# Substitutions in a minibinder against a DUF2237 domain-containing protein

The target is a DUF2237 domain-containing protein: MHSNVRLITLFIFFVAVTSVKQSDEHHDDIDMSGKAFNVFGRPLTKCGSNPVTGFYRDGFCNTGPNDFGTHTVAAVVSDAFLQFSKKRGNDLTAPHPSFPGLKDGDRWCLCVSRWKEAYDARKEEGEAVVPRLDLEATHQKTLETVDLDILKKYQL

The starting binder is: QTFAEDLKNPEARRILAEYAKAERAGKSDETLLDIIVRMAKRFAGAHRFVKKAMGGNTKEFDKLMYI

A model of the two together, with the target as the first chain:
């Protein structure tokens, strides 16, 4: 991995040099970030900022075209969830410069499939494995994968 | 969308400038990768460019895209 980061640096310099001719200001992406709705159809509220969460690291469980993980579920993670998810290849406890590592009680915008994975395993792993949810902060796109009446069972 | 087209957006240019500053300051590969991930999360051309540049070794990048 480390050597490939330096190759990316070289390619970035190449693209920057070949693109210097740009003078136009482009703001189309800004318009799409201005409105988001929760699972109730109301304005999305902030999930948390300690640690700062969200796909865009702005504290909101917002989403966009490149959010392939659909980080829309505003959850309070437990140690049970963290250990379960770690065993399933989703280690949220290991820190990284832009990811502080999570501990019991932290708020995080979870990937929908990872929340559902825990929900689906609840009979074997126990109900404590399923994170409780701040549905005011949970983006409506979550409903494409999990029905609202299921989510409500875990509402804070 | 290409990476060159993404760089018409001022936010993409700010993130690229942050990357260049971090690289000059000798920041770790992990720090540089985190900035790359932020670019790739916001811009489709940047995402494709980074995946191509990394060749087959995208495991850590893909993981960071999903957290």
């Amino acid at each position: 991995m480390h050597s490939n980061v330096r190759l990316i640096t070289l390619f970035i310099f190449f693209v920057a040099v070949t693109s210097v001719k740009q003078s136009d200001e482009h703001h189309d992406d800004i318009d799409m970030s201005g409105k988001a709705f929760n699972v109730f159809g109301r304005p999305l509220t902030k999930c948390g900022s300690n640690p700062v969460t969200g796909f865009y690291r702005d504290g909101f469980c917002n989403t966009g075209p490149n959010d392939f993980g659909t980080h829309t579920v505003a959850a309070v993670v437990s140690d049970a969830f963290l250990q379960f998810s770690k065993k399933r290849g989703n280690d949220l406890t290991a820190p990284h410069p832009s990811f502080p590592g999570l501990k019991d009680g932290d708020r995080w915008c979870l990937c929908v499939s990872r929340w559902k994975e825990a929900y689906d395993a609840r009979k074997e792993e126990g109900e404590a494995v399923v994170p409780r949810l701040d549905l005011e902060a949970t983006h409506q796109k979550t409903l494409e994968t999990v029905d609202l009446d299921i989510l409500k069972k875990y509402q804070l | 969308q290409t990476f060159a087209e993404d760089l018409k957006n001022p936010e993409a240019r700010r993130i690229l400038a942050e990357y260049a500053k971090a690289e000059r300051a000798g920041k770790s590969d992990e720090t540089l990768l985190d900035i790359i991930v932020r670019m790739a999360k916001r811009f489709a051309g940047a995402h494709r460019f980074v995946k191509k540049a990394m060749g087959g070794n995208t495991k850590e990048f893909d993981k960071l895209m999903y957290i």

Every structure here, and every verdict on whether binding rises, falls or holds, is computed rather than measured.

## F3D

Q: Binder Phe3, in helix 1, rests against target Ile12 and Val15. After F3D, how well is this binder predicted to bind?

A: Probably about as well as before, so the starting design remains the running best. Asp3 finds no lasting partner, and a few other contacts fade. New packing of binder Ile36, Val50 and Ala53 against target Ile8 or Ile12 may compensate.

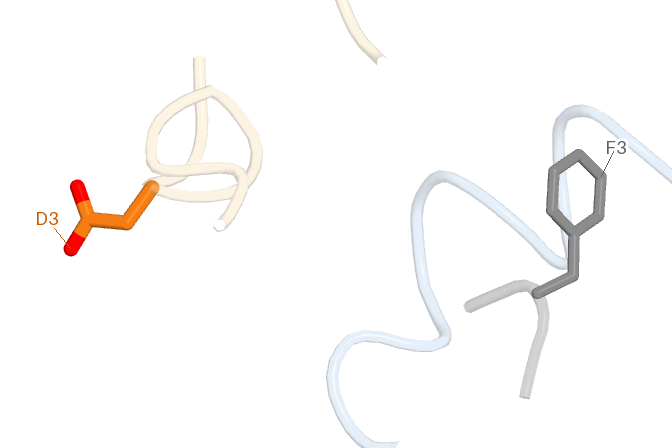
F3D, with the old binder overlaid on the new pose, the old side chain gray and the new orange; target residues, blue in close-ups, are too distant to appear. Throughout, dashed lines are the polar contacts of just the one model drawn; a bond that most other predictions lack is treated as absent in the text.

## K41I

Q: Binder Lys41, in helix 3, lies against target Phe55 near Arg57, hydrogen-bonding to the Phe55 backbone and, through its own backbone, to target Asn66. Should we expect tighter or looser binding after K41I?

A: Looser, in the prediction. The variant cannot be placed reliably on the target. Isoleucine removes a like-charge pairing with Arg57, but probably lacks the reach and polar tip this site favors.

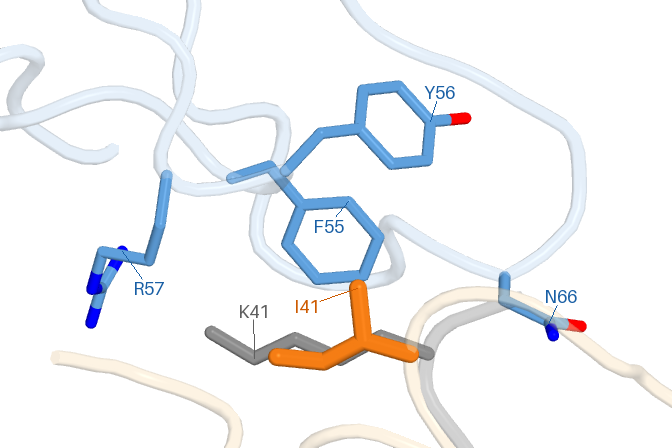
K41I beside target Phe55, Tyr56, Arg57 and Asn66.

## N9T, D29H and E30V

Q: Binder loop residue Asn9 hydrogen-bonds to target Asp29. In helix 3, the binder's own Asp29 contacts target His2 and Val5 and forms a salt bridge with Arg6, while binder Glu30 touches target Pro97. If N9T, D29H and E30V were the only differences from the running best, would predicted binding remain the same?

A: No, it is predicted to decrease. No dependable bound arrangement emerges. Losing the salt bridge is a plausible cause, though the substitutions cannot be separated.

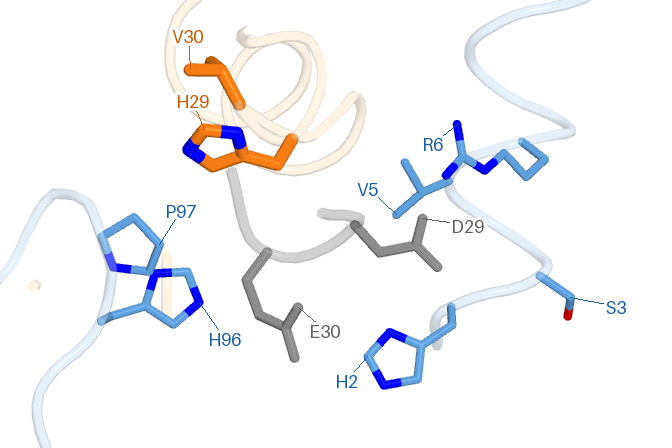
D29H and E30V, overlaid on the earlier pose, near target His2, Val5, Arg6 and Pro97.

## A40I, K41M and I67M

Q: In binder helix 3, the Ala40 and Lys41 backbones bond to target Asn66, and Lys41 also engages Phe55. The binder's terminal Ile67 contacts target Arg57 and Phe99. True or false: A40I, K41M and I67M together would favor modelled binding.

A: False; they are predicted to disfavor it greatly. The complex is too uncertain for its contacts to be read. Methionine cannot donate lysine's side-chain hydrogen bond, which may account for part of the loss.

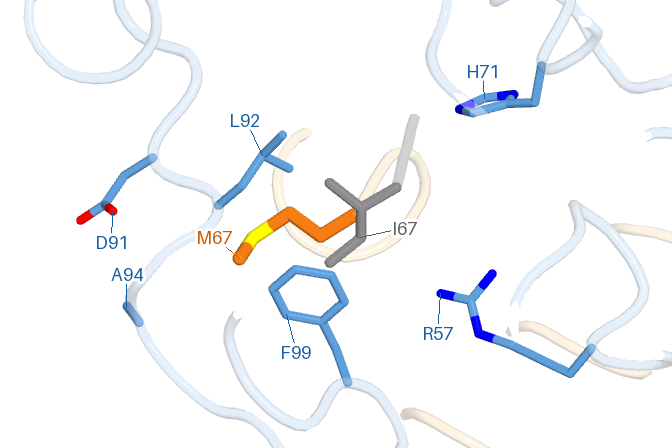
I67M, overlaid on the earlier pose, near target Arg57, His71, Leu92 and Phe99.

## L32V

Q: Binder Leu32, in helix 3, leans on target Val5. Does L32V weaken or strengthen the modelled association?

A: It is predicted to do neither, and Leu32 stays. Valine still reaches Val5, while binder Ile36 shifts from target Ile8 to Ile12. A smaller hydrophobic side chain seems sufficient here.

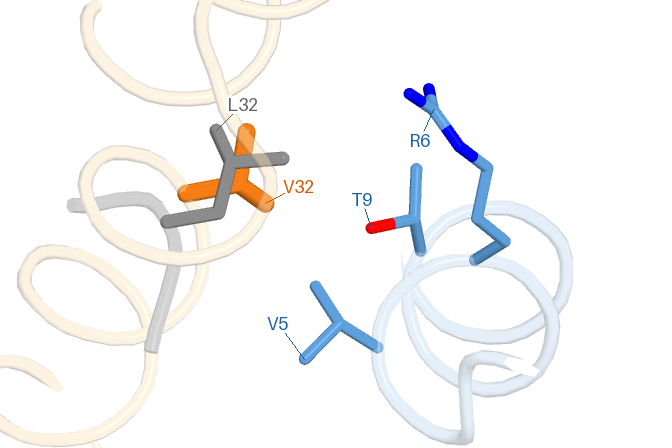
L32V beside target Val5, Arg6 and Thr9.

## I67R

Q: Binder Ile67 nestles against target Phe99, with its backbone hydrogen-bonded to target Arg57. Would the I67R variant be expected to lose grip?

A: Yes, its predicted grip loosens. No trustworthy placement is found. Arginine probably suits this spot poorly because it replaces compact hydrophobic packing with a positive charge near Arg57.

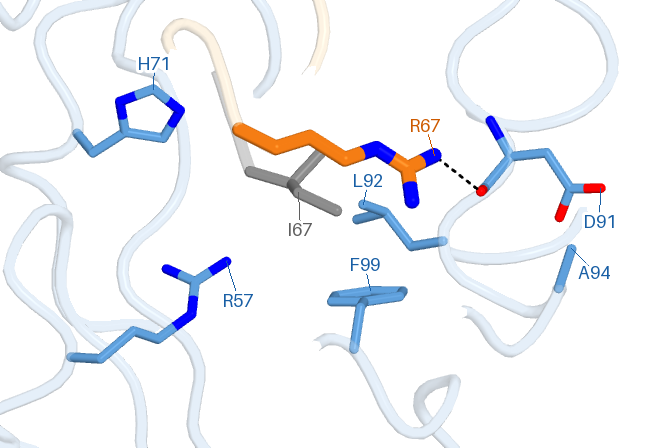
I67R among target Arg57, His71, Asp91, Leu92 and Phe99.

## P10K

Q: Binder Pro10, in helix 2, only grazes target Glu25. After P10K, how well should the binder bind?

A: Probably about as well as before, by the prediction, so Pro10 remains. Lys10 merely brushes target His26, suggesting that this position is too peripheral to matter much.

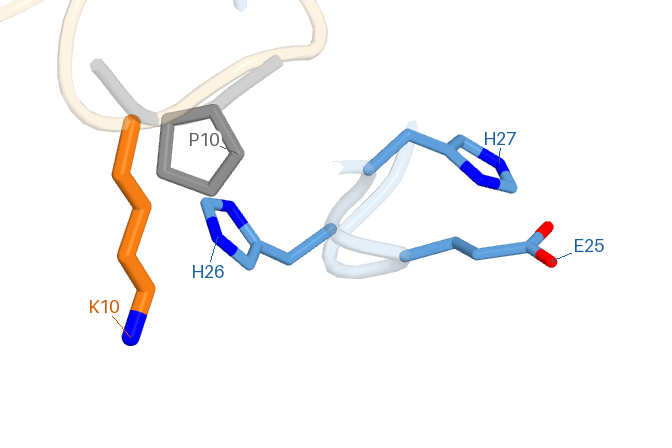
P10K near target Glu25, His26 and His27.

## M65E

Q: Binder Met65, in helix 5, has only faint contact with target Phe55, Asn66 and His71. Is modelled binding tighter or looser after M65E?

A: It is predicted to be looser. The binder's position becomes uncertain. Such light contacts hardly explain the loss, although a charge may be costly where methionine is partly sheltered from water.

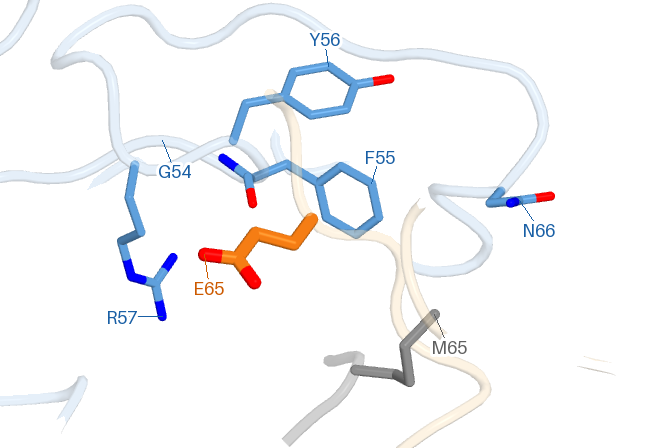
M65E, overlaid on the earlier pose, near target Phe55, Tyr56, Arg57 and Asn66.

## L7D, N9H and P10H

Q: Binder Leu7, in helix 1, skims target Val15 and Ser19; binder Asn9 bonds to target Asp29, and binder Pro10 grazes target Glu25. With only L7D, N9H and P10H introduced, would computed binding remain the same?

A: Yes, it is predicted to stay about level, and none is kept. The binder shifts, bringing its His9 and Phe43 against target Val20 while its Phe3 leaves target Ile12 and Val15. Gains and losses may cancel.

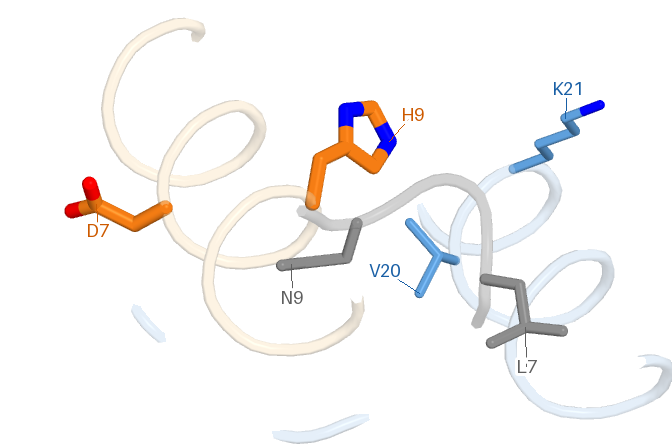
N9H and L7D near target Val20 and Lys21, with the old binder overlaid on the new pose.

## Y66E

Q: Binder Tyr66, in helix 5, lies against target Phe68 and Gly69, and its backbone bonds to target His71. True or false: relative to the running best, Y66E would favor modelled binding.

A: True, as computed, and this variant becomes the running best. Glu66 keeps the backbone bond but gives up the packing, so contacts alone do not explain the gain. Perhaps a negative charge suits the surroundings of target His71 and Arg57.

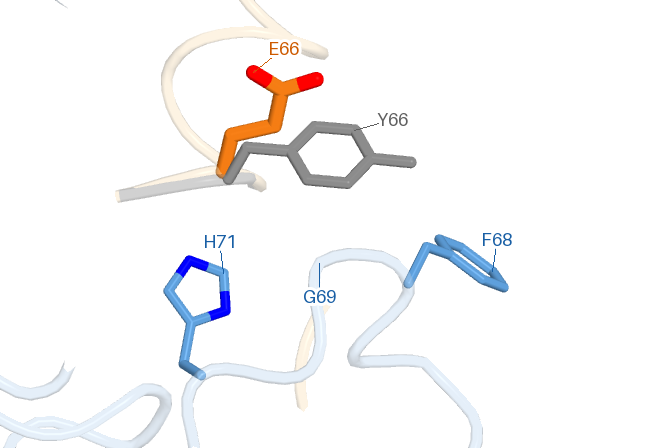
Y66E beside target Phe68, Gly69 and His71.

## Y19L

Q: Binder Tyr19, in helix 2, touches and hydrogen-bonds to target Thr9. Does Y19L weaken or strengthen the predicted association?

A: It strengthens the modelled association, and joins Y66E in the running best. Leu19 loses the hydrogen bond but fits against target Thr9, Ile12 and Phe13. Binder Glu23, Asp29 and Leu33 also gain packing. Leucine probably matches this largely hydrophobic helical face better than the longer, polar-tipped tyrosine.

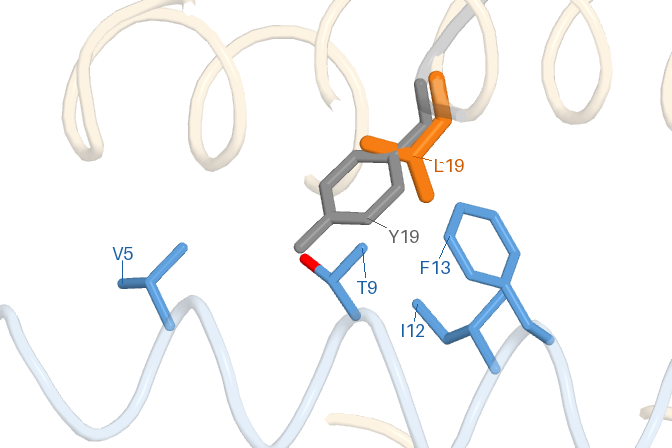
Y19L beside target Val5, Thr9, Ile12 and Phe13.

## D29A, E30H and N57Y

Q: Binder Asp29 touches target His2 and Val5 and pairs with the charge of Arg6. Binder Glu30 meets target Pro97, and binder loop residue Asn57 brushes target Met1. After D29A, E30H and N57Y, how well is the binder expected to bind?

A: Probably far less well, according to the prediction. Ala29 retains His2 and Val5 but loses Arg6, His30 still meets Pro97, and Tyr57 has no consistent partner. The missing salt bridge is the likeliest cause, fitting the decline in the variant containing D29H, though neither variant isolates it.

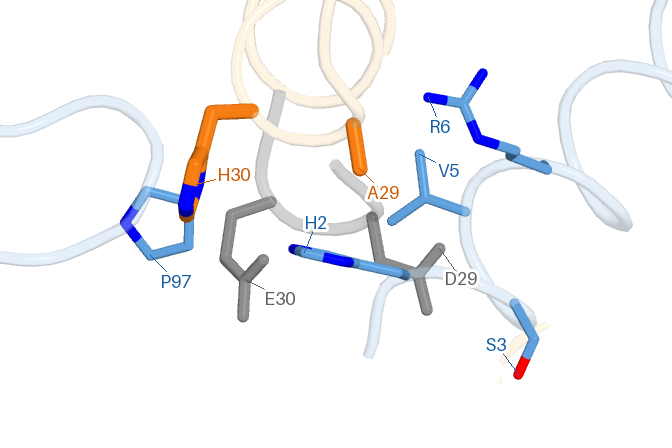
D29A and E30H near target His2, Val5, Arg6 and Pro97.

## E23D

Q: Binder Glu23, in helix 2, rests on target Thr9 and Phe13. If E23D were the only difference from the running best, would predicted binding remain the same?

A: Yes, it is computed to be much the same, so Glu23 stays. Asp23 keeps Phe13 and exchanges the Thr9 contact for a salt bridge with target Arg6. That bridge may add little because binder Asp29 already pairs with this arginine.

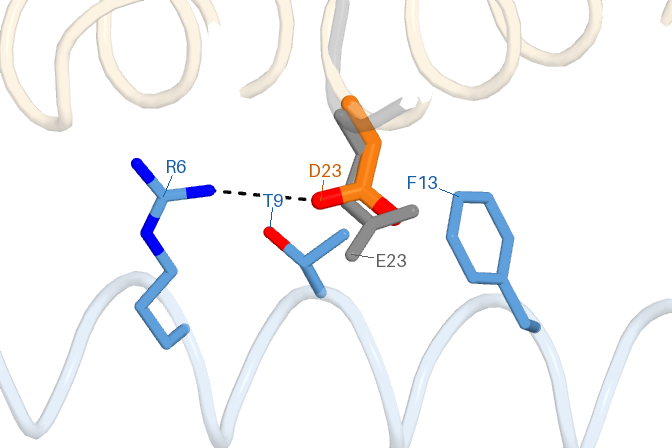
E23D beside target Arg6, Thr9 and Phe13.

## L19A, K41R and E66R

Q: Binder Leu19 covers target Thr9, Ile12 and Phe13, while binder Lys41 and Glu66 engage target Phe55 and His71, respectively. True or false: L19A, K41R and E66R together would favor computed binding.

A: False; they are predicted to disfavor it. Arg41 and Arg66 preserve their predecessors' contacts, but Ala19 no longer holds the target, and the packing that arrived with leucine disappears. That loss may be responsible, although the charge reversal at binder position 66 could contribute.

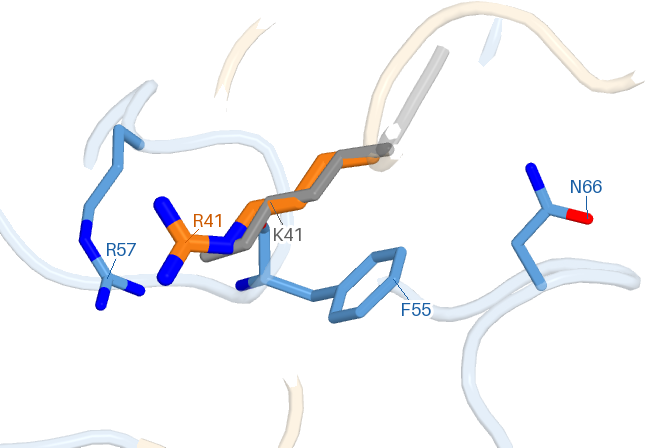
K41R beside target Phe55, Arg57 and Asn66.

## A20R, R38K and A44T

Q: Binder Ala20, in helix 2, touches target Phe13; Arg38, in binder helix 3, has no regular target partner; and Ala44, in binder helix 4, just reaches target Asn66. Do A20R, R38K and A44T weaken or strengthen the modelled association?

A: They are predicted to strengthen it, and all three enter the running best. Thr44 hydrogen-bonds to Asn66, Arg20 lies against Phe13, and Lys38 remains unengaged. The new bond or arginine's larger surface against the ring could help, but no substitution can be credited alone.

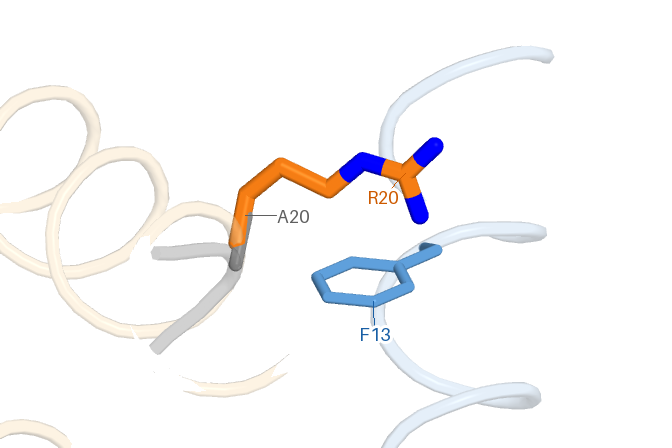
A20R beside target Phe13.

## A53N

Q: Binder Ala53, in helix 4, makes glancing contact with target Ile8 and Phe11. Would the A53N variant be expected to lose grip?

A: No, its predicted grip stays about the same, and Ala53 is retained. Asn53 settles against Phe11, but placing a polar amide on a hydrophobic surface may offset the closer fit.

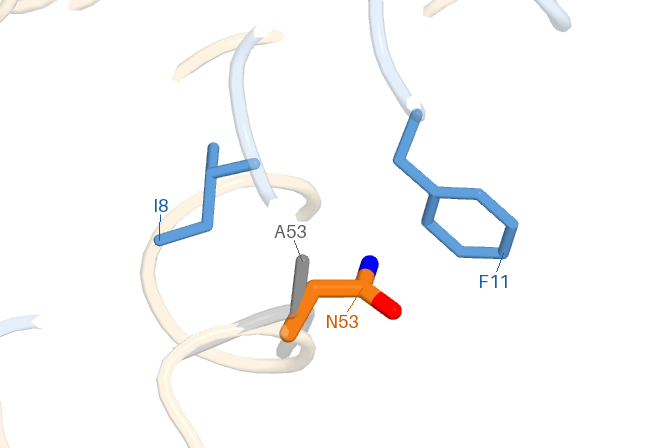
A53N beside target Ile8 and Phe11.

## N9D

Q: Binder loop residue Asn9 now only skims target Ile30. After N9D, how well is the binder predicted to bind?

A: Probably about as well as before, leaving the running best unchanged. Asp9 sits near the like-charged target Asp29, but water may screen the repulsion at this edge.

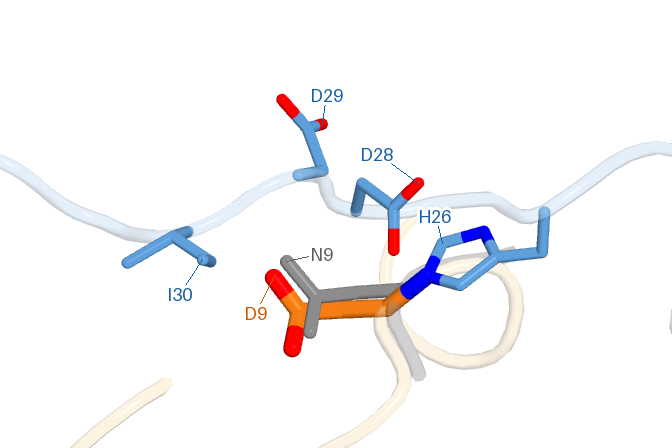
N9D near target His26, Asp28, Asp29 and Ile30.

## N57S

Q: Binder loop residue Asn57 lightly touches target Met1 and Asn4. Should we expect tighter or looser binding after N57S?

A: Neither, really, in the prediction, so Asn57 stays. Ser57 only brushes Asn4, and exchanging small polar residues on the fringe probably changes little.

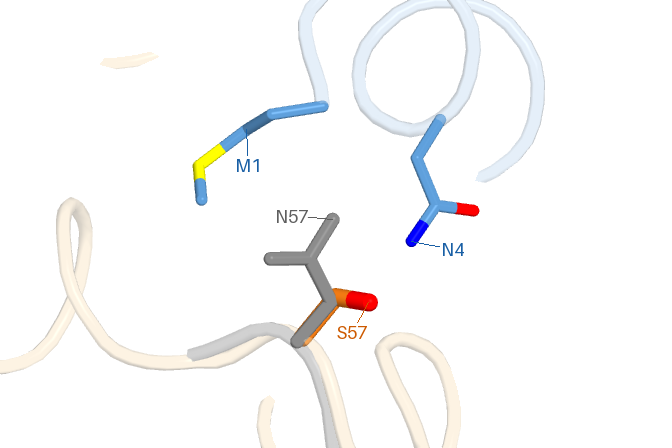
N57S near target Met1 and Asn4.

## What this target wants from a binder

The overall best carries Y19L, A20R, R38K, A44T and Y66E. It has a confidently modelled interface and is predicted to bind far better than the starting design.

Its sequence is: QTFAEDLKNPEARRILAELRKAERAGKSDETLLDIIVKMAKRFTGAHRFVKKAMGGNTKEFDKLMEI

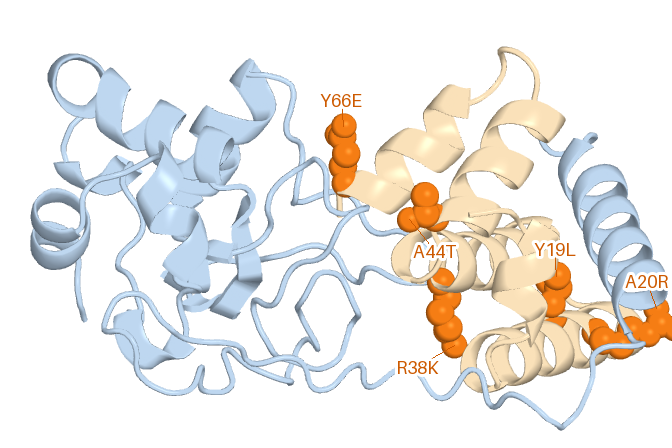
The final complex, with the target pale blue, the binder pale orange and side chains that differ from the start as orange spheres.

The predictions favor hydrophobic coverage of the target helix from Val5 to Ala16. Leucine at binder position 19 is the clearest example, fitting against target Thr9, Ile12 and Phe13, with binder Leu16, Leu33, Ile36 and Phe49 extending the surface. They also appear to favor an acid at binder position 29, facing target Arg6.

Against the target's loops, the predictions favor a long hydrogen-bond donor at binder position 41 for target Phe55, glutamate over tyrosine at binder position 66, and isoleucine at binder position 67 against target Leu92 and Phe99. Binder Arg20, Lys38 and Thr44 are supported only as a set.

They disfavor isoleucine at binder position 41, glutamate at 65 and arginine at 67. Combined variants also caution against shrinking binder Leu19 or removing the charge of binder Asp29. The single substitutions tried at binder positions 3, 9, 10, 23, 32, 53 and 57 leave predicted binding about where it was.